The target was a DUF952 domain-containing protein from Actinomycetota, possibly a single domain of it. Its site combined a largely hydrophobic helix with neighbouring strands and loops.

Target sequence: MTRLLHITERALWDAAREAGTYEMSTRGKTLGDVGFIHCSLPEQLPGVAAFLYGGYDGPDELVVLDIDSARVTAPVRFEAARPGAEEFPHIYGPLPVDAVVEVSPWGAS

Starting 77-residue minibinder: MSEKFVRKAARRAIERFAPYEEEFDIELTDEDLEKFVRRASPELLLSFFESEVERGYTEYLSDEEIEELRRLVEERR

Every structure and outcome here was computed, with no assay behind it.

Initially, the binder's first helix laid Phe17, Tyr20 and Phe24 around target Phe51, while Glu23 hydrogen-bonded to target His38 and His90. Its second helix offered Lys35 and Arg39 to target Asp57, and its third touched target Gly47 and Ala50. Each candidate carried binder mutations and was compared with the working design, the best up to that point.

## Candidate 1

Phe17Tyr + Tyr20Gln + Phe24Ile sharply decreased predicted affinity. All three original rings had packed against target Phe51. No reliable pose emerged, but losing two rings and making the third more polar plausibly weakened that hydrophobic cluster.

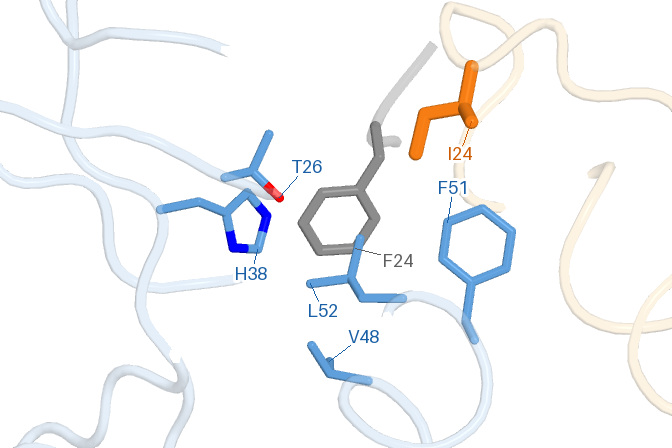
Phe24Ile overlaid on the earlier pose near target His38, Val48 and Phe51, with the old side chain gray, the new orange and target residues blue. The close-ups each come from a single predicted structure, whose polar contacts are dashed; only those that persist from model to model count as bonds in the text.

## Candidate 2

With Ile26Glu + Phe36Tyr, the modelled interface deteriorated badly. Loop residue Ile26 had touched target Phe51, and second-helix Phe36 had covered target Ala50 and Gly54. The new placement was uncertain, though a charge and a hydroxyl may suit those nonpolar surfaces poorly.

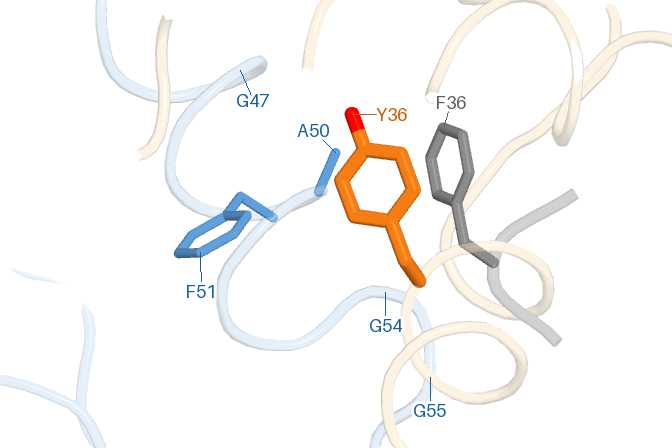
Phe36Tyr superimposed on the earlier pose near target Ala50, Phe51 and Gly54.

## Candidate 3

Phe24Met + Arg39Glu decreased predicted affinity, leaving no dependable pose. Methionine may have filled Phe24's pocket beside target Val48, Phe51 and Leu52 less well. Glutamate also replaced a salt-bridge partner of target Asp57 with a potentially repulsive charge.

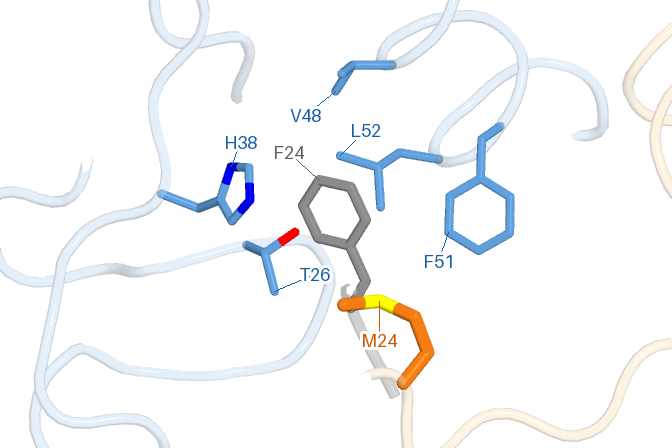
Phe24Met overlaid on the earlier pose among target Val48, Phe51 and Leu52.

## Candidate 4

The modelled interface deteriorated with Tyr20Phe + Phe24Gln + Lys35Arg. Two mutations were conservative, making polar glutamine in Phe24's hydrophobic pocket the natural suspect. Without a trustworthy pose, that remained an inference.

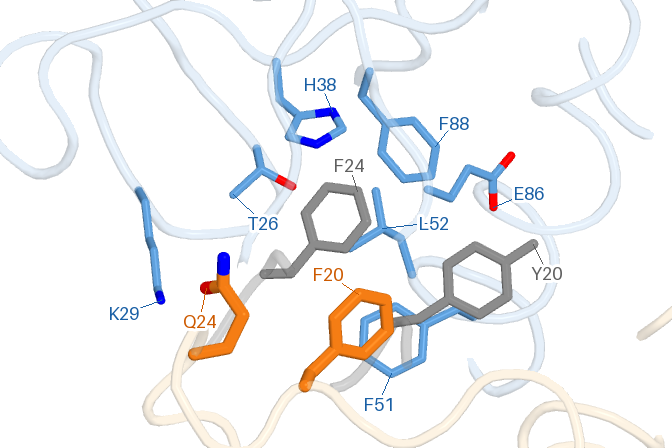
Phe24Gln and Tyr20Phe superimposed on the earlier pose near target Phe51, Leu52 and Phe88.

## Candidate 5

Leu28His + Lys35Arg lowered predicted affinity. Loop residue Leu28 had rested on target Phe51, and Lys35 had paired with target Asp57. Arginine preserved the charge, but the uncertain pose could not show which mutation hurt.

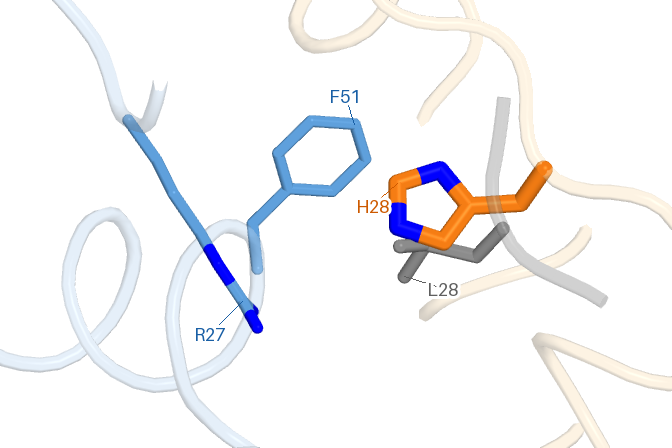
Leu28His beside target Arg27 and Phe51.

## Candidate 6

Leu44Met + Glu54Arg increased predicted affinity and became the working design. In the third helix, Met44 only grazed target Ala50, where leucine had packed, and position 54 made no stable target contact before or after. The contacts did not explain the gain.

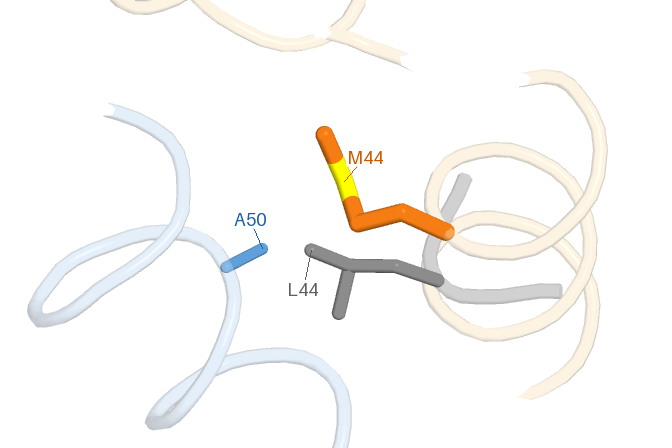
Leu44Met near target Ala50, with the old binder overlaid on the new pose.

## Candidate 7

Glu23Tyr + Met44Phe + Ser47Ala caused a large decrease in predicted affinity. Glu23 had hydrogen-bonded to target His38 and His90, whereas Met44 and Ser47 had only brushed the target. No reliable pose showed whether either new ring fitted.

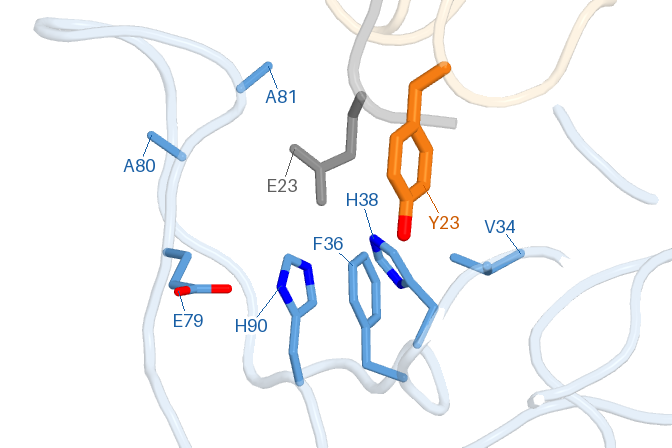
Glu23Tyr overlaid on the earlier pose near target His38, Ala81 and His90.

## Candidate 8

After Glu23Asp + Leu28Phe, the modelled interface deteriorated severely and the placement became uncertain. Aspartate, one carbon shorter, may have struggled to reach target His38 and His90. Phenylalanine might also have crowded target Phe51.

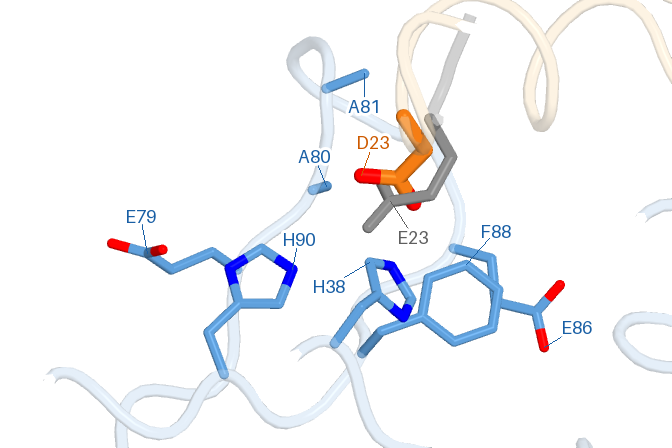
Asp23 from the Glu23Asp mutation near target His38, Phe88 and His90.

## Candidate 9

Pro19Glu + Glu59Lys greatly increased predicted affinity, and both were carried forward. Neither position contacted the target consistently, before or after. Elsewhere, binder Arg16 gained a salt bridge to target Glu86, Tyr20 packed on target Phe88, and Arg55 hydrogen-bonded to the backbone of target Glu43. Removing proline may have steadied the first helix, though the loop's charge reversal could also have contributed.

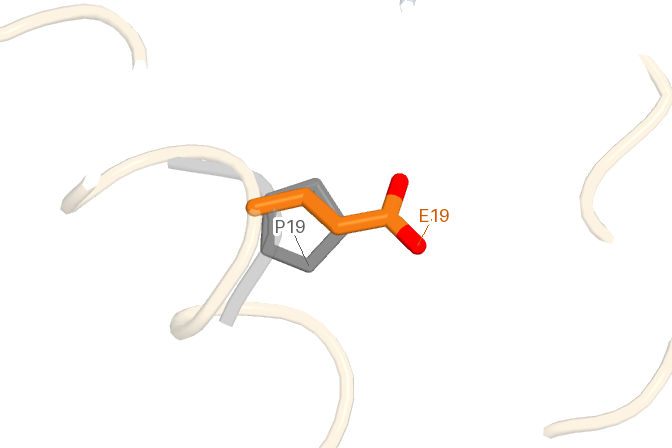
Pro19Glu, with no target residue close enough to draw.

## Candidate 10

Predicted affinity fell steeply with Met44Trp + Arg55Gln. In the third helix, Gln55 kept the backbone hydrogen bond to target Glu43 but lost arginine's salt bridge to target Glu86. Trp44 reached target Gly54 as well as Ala50, yet binder Phe36 and Phe48 lost contact with Ala50, suggesting that its bulk displaced them.

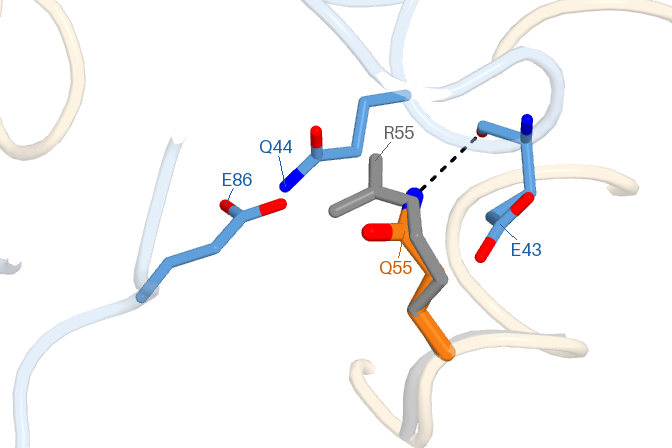
Arg55Gln near target Glu43, Gln44 and Glu86.

## Candidate 11

Glu23Tyr + Glu43Arg left predicted affinity essentially unchanged, and neither was kept. Tyr23 preserved the hydrogen bonds to target His38 and His90 and added packing against His90, while binder Arg43 reached target Ser109. Possibly offsetting this, Tyr20 left target Phe88 and Phe24 lost its backbone hydrogen bond to target Lys29.

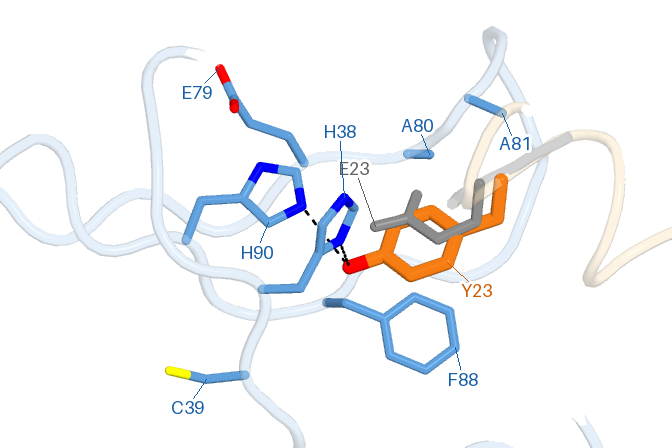
Glu23Tyr beside target His38, Phe88 and His90.

## Candidate 12

The modelled interface deteriorated greatly with Phe17His + Glu23Tyr. Tyr23 made the same contacts as in the previous candidate, while His17 kept target Phe51 but lost Ala50. That pointed toward the smaller, more polar ring at 17, without isolating it.

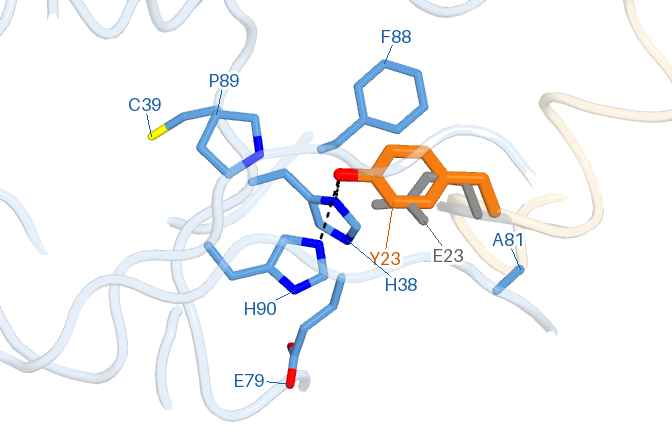
Glu23Tyr near target His38, Ala81 and His90.

## Candidate 13

Phe24Ala + Met44Leu strongly decreased predicted affinity. Phe24 had nestled among target Thr26, His38, Val48, Phe51 and Leu52, a pocket alanine scarcely touched, and binder Ile26 also lost target Phe51. Leu44 kept target Ala50 and added Trp106, so the emptied pocket seemed the likelier cause.

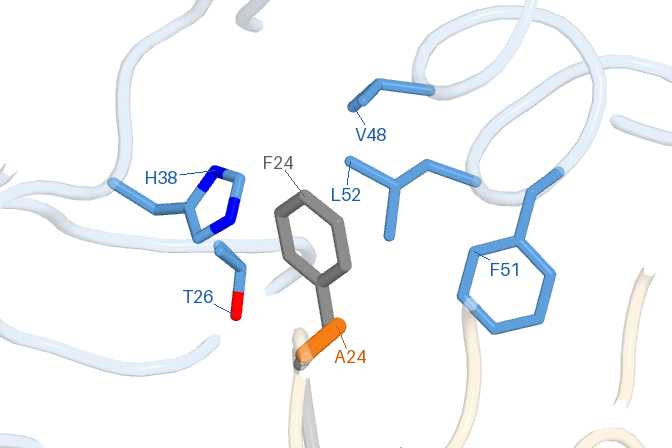
Phe24Ala amid target Thr26, His38, Val48, Phe51 and Leu52.

## Candidate 14

Glu23Tyr + Leu28Arg + Thr58Asp improved the modelled interface, giving a new working design. Tyr23 kept the hydrogen bonds to target His38 and His90 and packed against both, plus Ala81 and Phe88. Arg28 retained leucine's packing on target Phe51 and added a hydrogen bond to its backbone, despite the like charge of nearby target Arg27. Loop position 58 made no lasting contact. Arginine's long stem and polar tip plausibly helped, but the gain belonged to the combination.

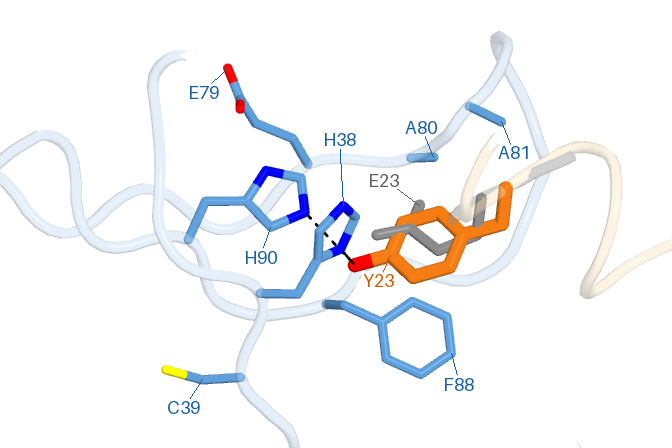
Glu23Tyr among target His38, Ala81, Phe88 and His90.

## Candidate 15

Tyr20Trp + Arg28Gln + Tyr57Phe brought a large drop in predicted affinity and no credible pose. Tryptophan may have been too big for Tyr20's place against target Gly47, Val48 and Phe51. Glutamine shortened the side chain at 28, and phenylalanine lacked the hydroxyl of loop residue Tyr57, which had hydrogen-bonded to target Glu86.

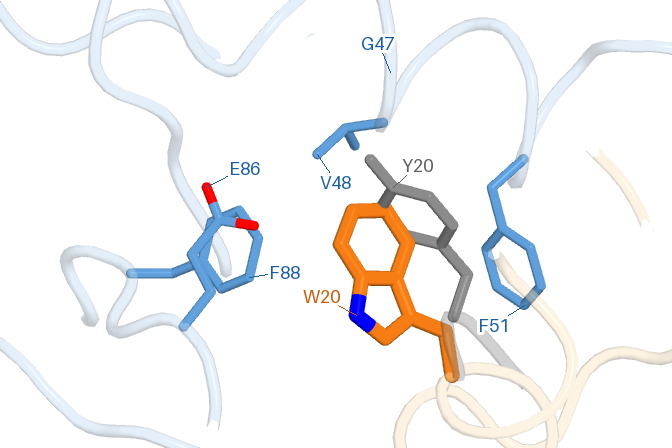
Tyr20Trp near target Gly47, Val48, Phe51 and Phe88.

## Candidate 16

With Tyr23His + Phe48Val, predicted affinity decreased markedly. His23 still hydrogen-bonded to target His90 but no longer reached His38. In the third helix, Val48 touched target Pro46 instead of Gly47 and Ala50. Binder Lys35 also lost packing on target Gly55 and Asp57, suggesting that the smaller side chains let the binder shift.

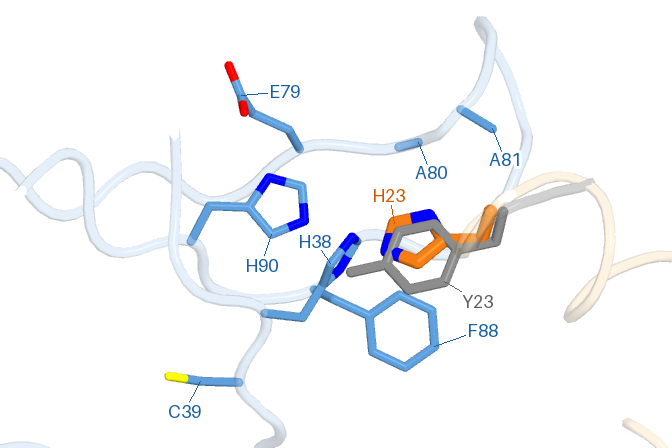
Tyr23His near target His38, Ala80, Phe88 and His90.

## Candidate 17

Arg28His + Phe36Tyr made the modelled interface deteriorate sharply. His28 kept the packing and backbone hydrogen bond with target Phe51, and Tyr36 still met target Gly54. Binder Arg39 even gained a salt bridge to target Asp57, but Met44 lost target Ala50 and Trp106. These contacts explained the size of the drop poorly.

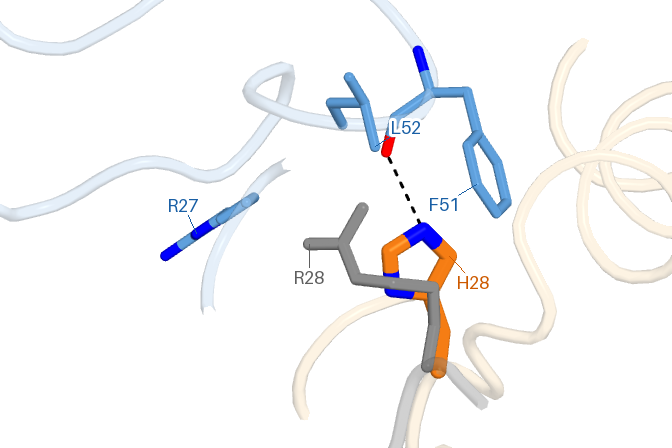
Arg28His beside target Arg27, Phe51 and Leu52.

## Candidate 18

Predicted affinity decreased greatly with Phe17Met + Tyr23Asp + Glu52Leu. Binder Glu52 had only skimmed target Gly47, whereas the other mutations removed rings from against target Phe51 and the His38/His90 pair. Lost packing and reach were plausible causes, though no dependable pose confirmed them.

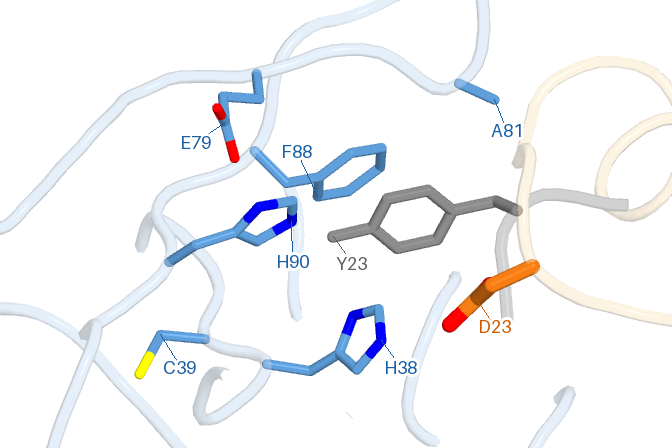
Tyr23Asp overlaid on the earlier pose near target His38, Phe88 and His90.

## The resulting design

Candidate 14 was the best overall, with a confidently modelled interface and much higher predicted affinity than the start. It carried Pro19Glu + Glu23Tyr + Leu28Arg + Leu44Met + Glu54Arg + Thr58Asp + Glu59Lys.

Final sequence: MSEKFVRKAARRAIERFAEYEEYFDIERTDEDLEKFVRRASPEMLLSFFESEVRRGYDKYLSDEEIEELRRLVEERR

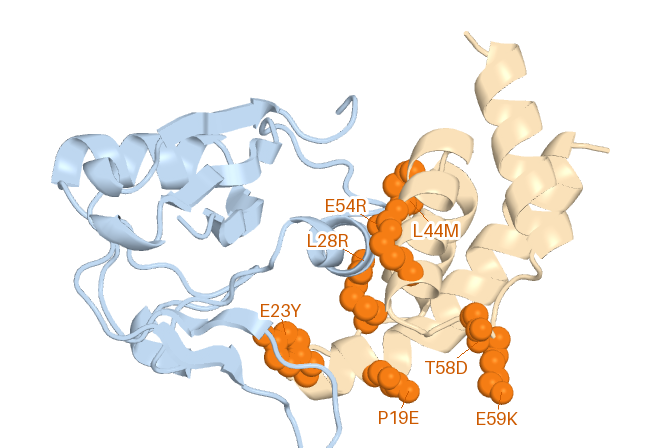
The whole final complex, with the target pale blue, the binder pale orange and side chains that differ from the start as orange spheres.

Because mutations always came in groups, individual preferences were inferred. The predictions favored aromatic binder residues Phe17, Tyr20 and Phe24 around target Phe51, backed by Ile26. Position 23 appeared to need a side chain reaching both target His38 and His90, as glutamate and tyrosine could. Leucine or arginine served at 28, and Phe36, Met44 and Phe48 covered the small residues around target Ala50.

At the edges, the models favored keeping binder Lys35 and Arg39 near target Asp57, and Arg55 and Tyr57 near target Glu86. The largest predicted gain came without any direct contact, from Glu19 and Lys59 together. The predictions argued against combinations that replaced the rings at 17, 24 or 48, shortened 23, put histidine at 28, tyrosine at 36 or a bulky aromatic at 44, or removed the positive charge at 39 or 55.